A lone arginine sits on a strand amid the leucine-rich loops that make up much of this site on the target, a thioredoxin-dependent peroxiredoxin from Synechococcales. The binder is a helical miniprotein of 65 residues. Every structure and binding effect described here is predicted by computation, not measured.

Target sequence: MSLDIGEKIPYFSLADQEGKQRSNKDIKGKPLVLFFYPKDDTPGCTAEACGFRDKYDLFQIFGAVVWGVSNDSQDSHRKFADKNKLPFPLLCDEDNSLRKQFGVPKVLGLIDGRVTFIMDSEGIIRYVFNDLLNGPQHVTEALRVLENIR

Starting binder sequence: DRYERRMKKLSPEQQAKVREYVRRLRAAAKAGDKDRMLRVLEEAMQYLGEHQSEFVYDIAKEALR

Co-folded model of the target and the binder:
Amino acid sequence: MSLDIGEKIPYFSLADQEGKQRSNKDIKGKPLVLFFYPKDDTPGCTAEACGFRDKYDLFQIFGAVVWGVSNDSQDSHRKFADKNKLPFPLLCDEDNSLRKQFGVPKVLGLIDGRVTFIMDSEGIIRYVFNDLLNGPQHVTEALRVLENIR
Amino acid sequence: DRYERRMKKLSPEQQAKVREYVRRLRAAAKAGDKDRMLRVLEEAMQYLGEHQSEFVYDIAKEALR
């Protein structure tokens, strides 16, 4: 059910925390790190987002785009990004349609999962990392994969 | 069974804390409160350490039994 290694990601377009539409169509030729997280302002999600922030210069060196996704509102995303000085878009997936398109599973039948998809410059999934409880590990895995996409 | 084996290796203080997490998770699950479930799981992970994620899932399974 989840999209997997070797698959090309579908077209999508969602507003970020500033109301700007973000689409995979607009990042042609760049790797994409798309990280789905359960909810703004929780300790695990904050640790994950801040981890991406703290290593953001390395993602930029790889030429990679980093986008976060949760079903929180635009206002919630804006506050979360401002509070933590996040330098990347947070996509407003309020109806979970993008999460469903990517097939991100629920955990324990109820909890929206934490899954990071790493795509190469052609939009092909090169890795999928799924771990609800270890938010910072998503950053480590994304960097490892990007280093090997050369 | 794996839950019980891992519980026996904990100090009495740690065992009490884990039983609290089970109780809170059970209540949150019964209420359908996924945000509260996530919060409790994250607290348990922080308390037990990130190397104990399998045990945190065991705690959750015990709560949902």

The arginine is target Arg114, and the binder meets the surface around it with its third and fourth helices. Each round makes one swap in the template, meaning the best binder so far, and is judged against it. Only advantageous swaps are carried forward.

What does Asp35Met do in the binder's third helix?

Prediction: The swap is predicted to be damaging. Asp35 forms a salt bridge with target Lys39, whereas methionine touches the lysine without pairing with its charge. Binder Met37 also loses contact with target Leu108. Either loss may contribute, though neither is established as the cause.

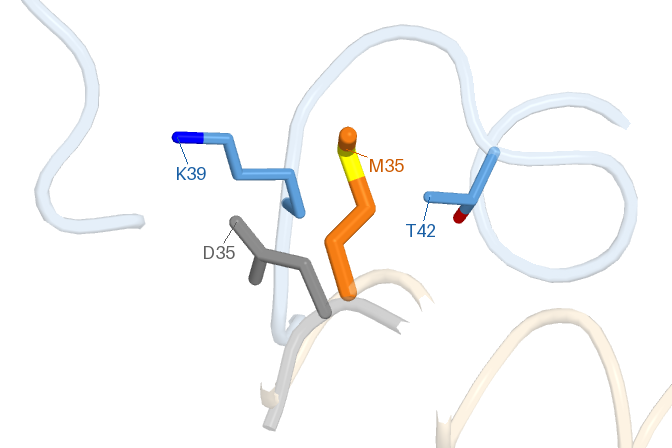
Asp35Met beside target Lys39 and Thr42, with the old side chain in gray, the new one in orange and target residues in blue. These views use one predicted model apiece and draw its polar contacts as dashes; the discussion ignores those that don't recur across predictions.

How does Val56Phe fare in the fourth helix?

Prediction: It is predicted to be severely damaging. Val56 rests against target Leu133, and with phenylalanine the binder has no reliable modelled placement. The ring may be too large for the space valine fills.

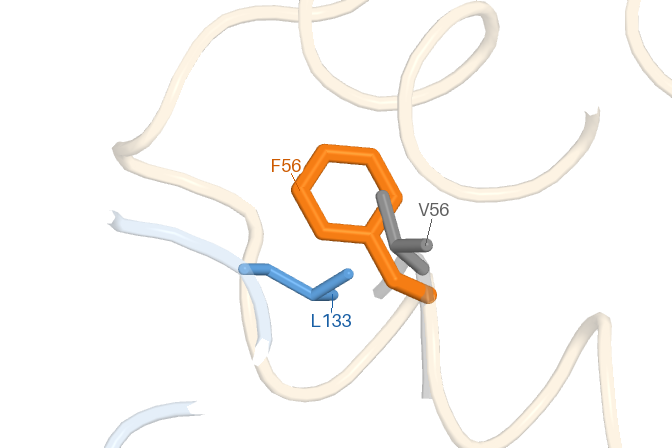
Val56Phe with target Leu133.

What follows from Glu42Gln in the third helix?

Prediction: A damaging effect is predicted. Glu42 hydrogen-bonds to the backbone of target Gly44 and forms a salt bridge with target Arg114. The new complex is too uncertain to read, but since glutamine is nearly the same size, the missing negative charge is a likely cause.

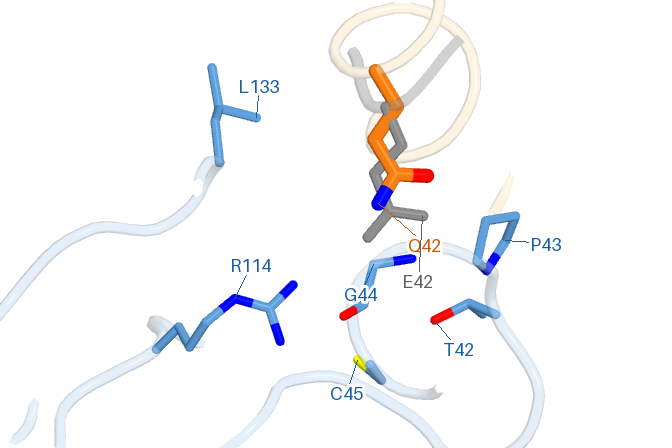
Glu42Gln near target Pro43, Gly44 and Arg114.

And Glu42Leu, at the same position?

Prediction: Leucine is also predicted to be damaging. No dependable bound arrangement emerges. A hydrocarbon side chain can make neither of glutamate's polar interactions, which suggests that this spot needs more than filling.

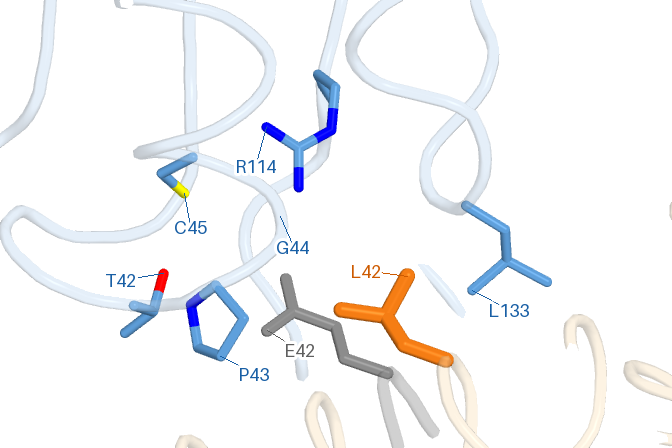
Glu42Leu near target Gly44, Cys45 and Arg114.

What is the effect of Tyr57His in the fourth helix?

Prediction: This swap is predicted to be damaging. Tyr57 lies against target Leu133, while histidine keeps no consistent contact with the target. Its smaller, more polar ring probably covers the hydrophobic surface less well.

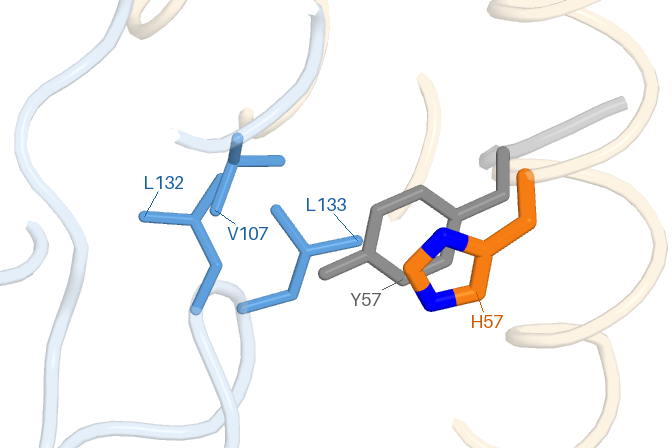
Tyr57His with target Val107, Leu132 and Leu133.

How does the third helix take Leu38Tyr?

Prediction: Tyrosine is predicted to be tolerated, with about no change, so the template keeps leucine. Leu38 touches target Pro38 and Leu132. Tyrosine retains both, reaches target Thr42, Cys45 and Ile111, and hydrogen-bonds to Arg114, while binder Glu42 gains contact with target Pro43. The contacts do not explain why these additions bring no benefit.

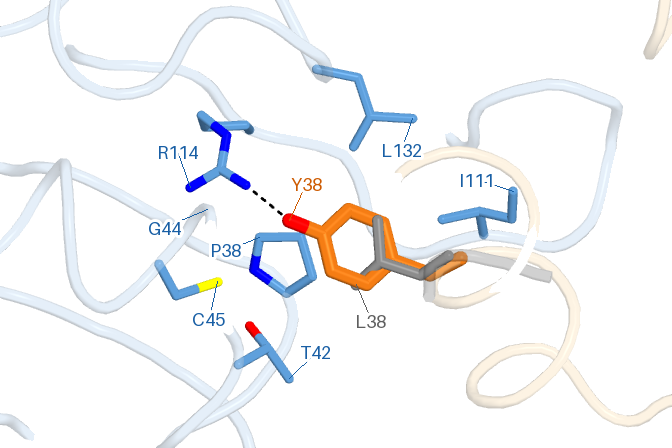
Leu38Tyr among target Pro38, Thr42, Cys45, Ile111, Arg114 and Leu132.

What about Leu38Ile?

Prediction: Isoleucine is predicted to be damaging. Where leucine sits against target Pro38 and Leu132, its isomer leaves the binder's position uncertain. Since the larger tyrosine is accepted, the trouble may be branching next to the backbone, which alters the fit and suits a helix less well.

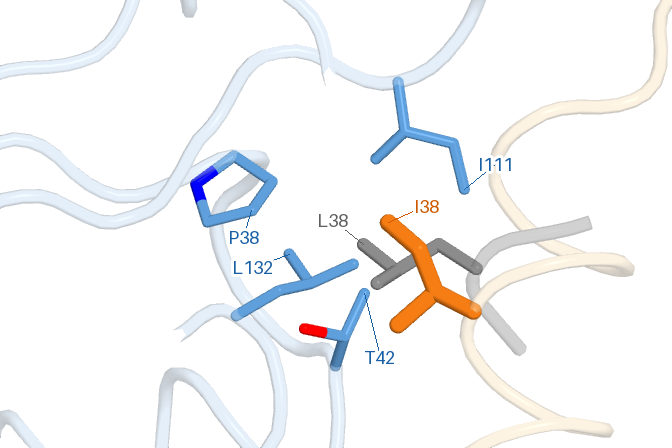
Leu38Ile with target Pro38, Thr42, Ile111 and Leu132.

What happens with Val56Glu in the fourth helix?

Prediction: The predicted effect is damaging. There is no trustworthy model of the new contacts, but glutamate would put a charge where valine meets the nonpolar target Leu133. Together with the phenylalanine round, this suggests a preference for a compact hydrophobic side chain.

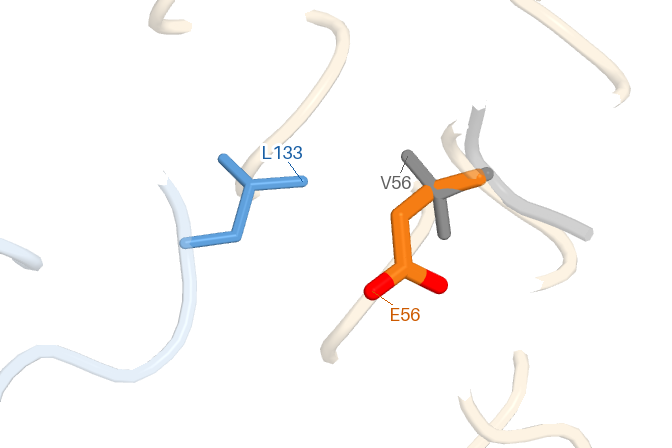
Val56Glu with target Leu133.

How does Ala60Gln fare, a turn further along that helix?

Prediction: It is predicted to be strongly damaging. Ala60 lies against target Leu108, and with glutamine the binder cannot be placed with any assurance. A long polar side chain plausibly disrupts the close approach that a methyl group allows.

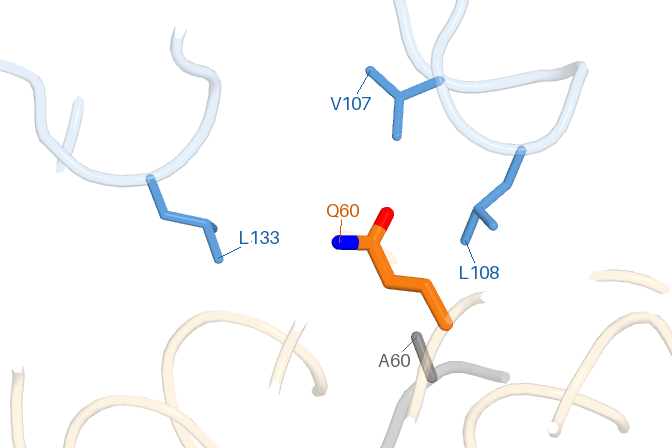
Ala60Gln with target Val107, Leu108 and Leu133.

What does Glu42Asp do in the third helix?

Prediction: The swap is predicted to be advantageous, and it enters the template. Aspartate keeps the hydrogen bond to the target's Gly44 backbone and adds contact with Pro43. The salt bridge to target Arg114 disappears, as does the contact of binder Leu38 with target Leu132, so that bridge appears dispensable. Given the glutamine and leucine rounds, what probably matters is a negative charge near the start of the target helix at Gly44. Exposed backbone NH groups at helix starts commonly welcome a carboxylate, and the shorter side chain may hold it more steadily.

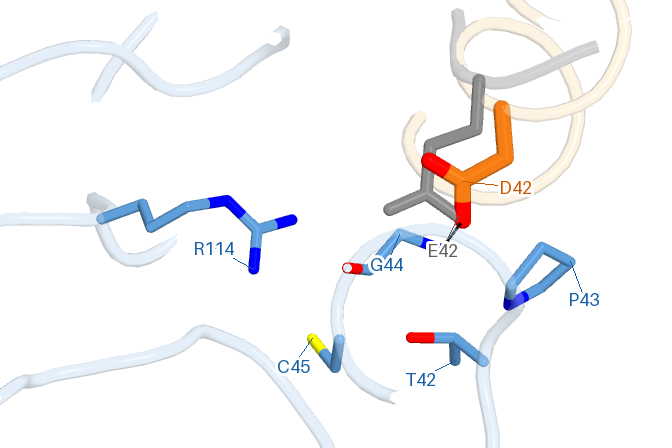
Glu42Asp near target Pro43, Gly44 and Arg114.

What comes of Lys34Met, early in the third helix?

Prediction: Methionine is predicted to be tolerated, making little difference, and is not kept. Lys34 touches target Leu110 and Ile111 and forms a salt bridge with Asp112, but lies near the like charge of target Lys106. Methionine touches target Lys39, Leu110, Ile111 and Asp112. Elsewhere, binder Leu38 gains target Ile111 and binder Met37 loses target Leu108. Removing an attraction and a repulsion together may roughly balance out.

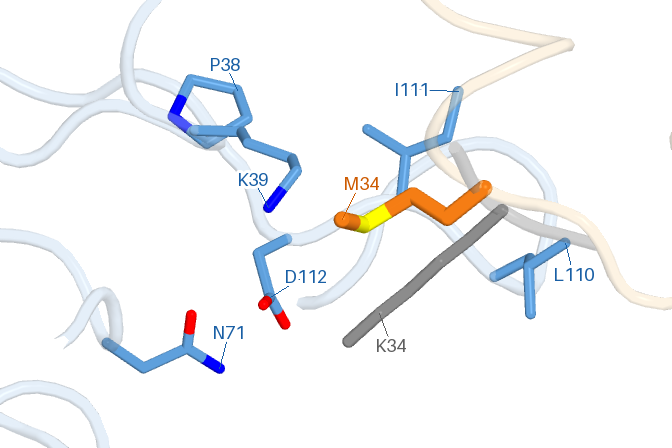
Lys34Met among target Lys39, Leu110, Ile111 and Asp112.

How does the fourth helix take Ala60Met?

Prediction: The swap is predicted to be damaging. Methionine keeps alanine's contact with target Leu108 and adds Val107, and binder Leu38 reaches target Ile111. However, binder Lys34 loses its salt bridge to target Asp112, and binder Met37 parts from target Leu108. As with glutamine, extra bulk may disturb how the binder sits.

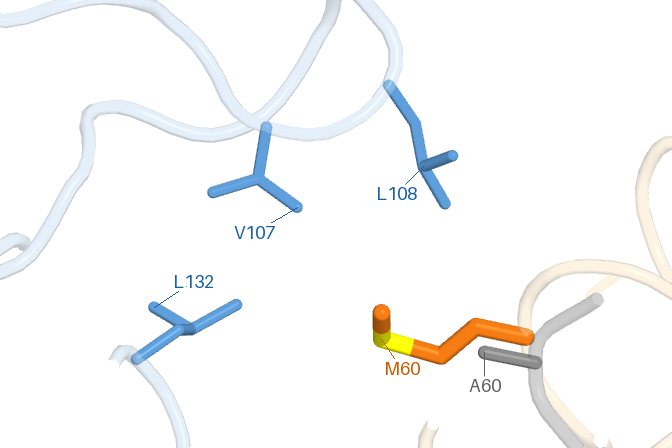
Ala60Met with target Val107, Leu108 and Leu132.

What is the effect of Asp35Ile in the third helix?

Prediction: Isoleucine is predicted to be tolerated, essentially neutral, and the template retains aspartate. The contact with target Lys39 survives without the salt bridge, and binder Met37 loses target Leu108. The damaging Asp35Met shows the same losses on an earlier template, so the contacts do not account for the difference.

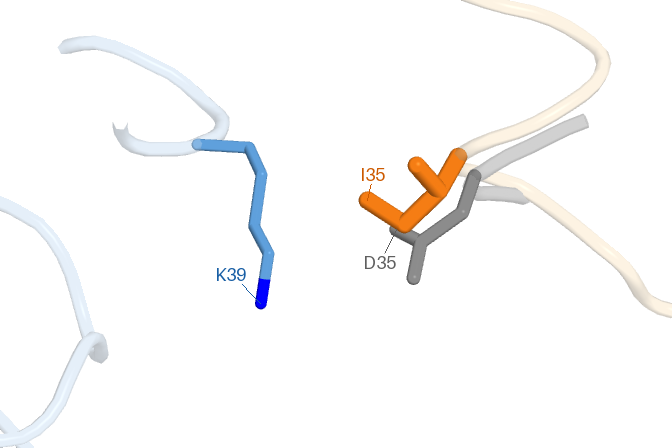
Asp35Ile with target Lys39.

What follows from Arg39Trp, also in the third helix?

Prediction: An advantageous effect is predicted, and Trp39 joins the template. Arg39 makes no lasting contact with the target, whereas tryptophan lies against target Thr42 and Pro43. Aromatic faces often stack well on proline, so the gain probably comes from extending the interface over this surface.

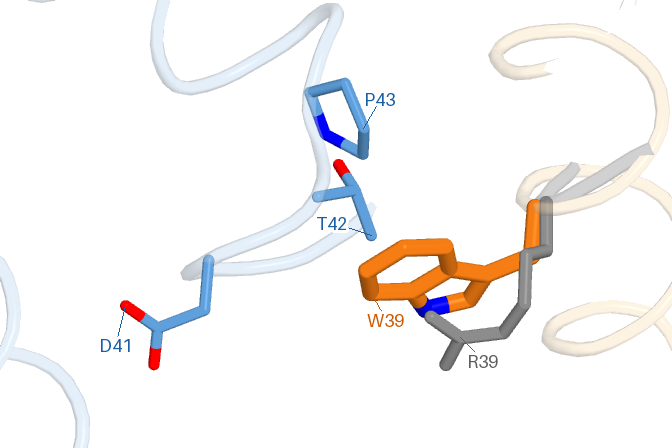
Arg39Trp with target Asp41, Thr42 and Pro43.

With Trp39 in the template, how does Ala60Met fare?

Prediction: Once more it is predicted to be damaging. Methionine again touches target Val107 as well as Leu108, and binder Lys61 now reaches that leucine too. Meanwhile binder Lys34 loses target Leu110, and binder Ser53 loses target Leu133. On both templates, local gains come with losses further off, consistent with a larger side chain nudging the binder out of place.

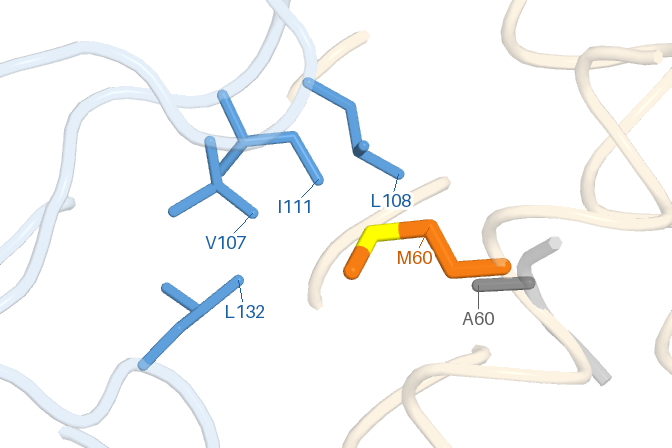
Ala60Met with target Val107, Leu108, Ile111 and Leu132.

What does Tyr57Trp do in the fourth helix?

Prediction: Tryptophan is predicted to be advantageous and is kept. In this template, Tyr57 touches target Leu133 and hydrogen-bonds to the backbone of Leu132. Tryptophan gives up that bond but spreads across target Val107, Leu108, Leu132 and Leu133, while binder Ser53 loses its contact with Leu133. Broader hydrophobic coverage seems to outweigh the losses, in keeping with the damage from the smaller histidine.

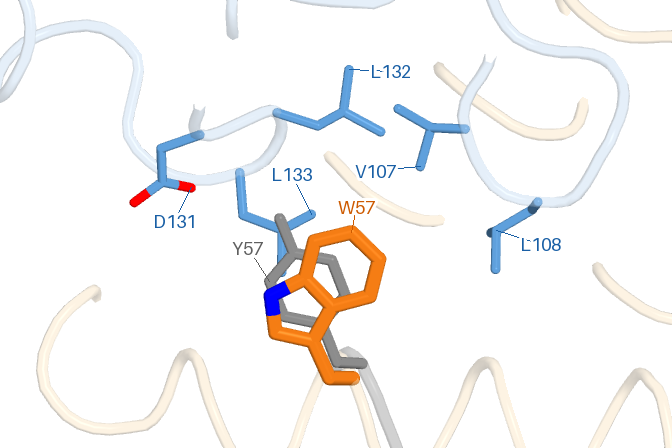
Tyr57Trp among target Val107, Leu108, Leu132 and Leu133.

The best design overall is Arg39Trp + Glu42Asp + Tyr57Trp. Together these swaps are predicted to be highly advantageous relative to the start, and the interface is modelled with confidence.

Final binder sequence: DRYERRMKKLSPEQQAKVREYVRRLRAAAKAGDKDRMLWVLDEAMQYLGEHQSEFVWDIAKEALR

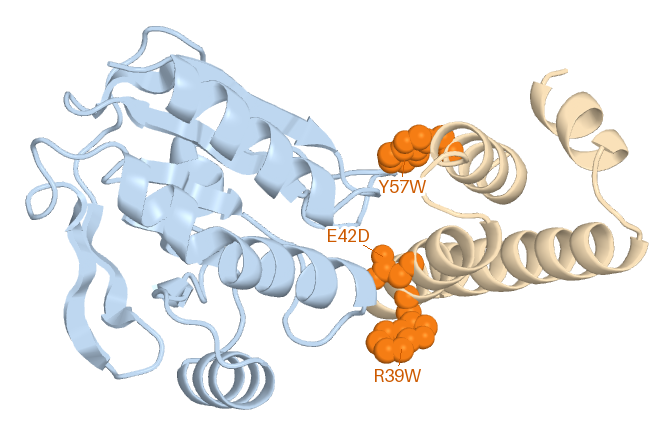
The whole final complex, with the target in pale blue, the binder in pale orange and the side chains of Arg39Trp + Glu42Asp + Tyr57Trp as orange spheres.

The predictions favor a binder that covers the target's hydrophobic loops and offers a short acidic side chain, Asp42, to the backbone of target Gly44. They favor large aromatic rings at binder position 39, over target Thr42 and Pro43, and at position 57, spanning the target loops that carry Leu108 and Leu133. Against those same leucines, binder Ala60 is best kept small and Val56 compact and nonpolar.

Binder position 38, against target Pro38 and Thr42, accepts leucine or tyrosine. Binder Met37, Leu41, Met45 and Leu64 complete the hydrophobic face, although no round tests them. Binder Lys34 and Asp35 pair with target Asp112 and Lys39, but each can give way to at least one nonpolar residue at little predicted cost.

In the binder, the predictions argue against neutral side chains at 42, isoleucine at 38, methionine at 35, histidine at 57, bulk or negative charge at 56, and long side chains at 60. Added contacts alone do not ensure a predicted gain, especially where a small side chain already fits.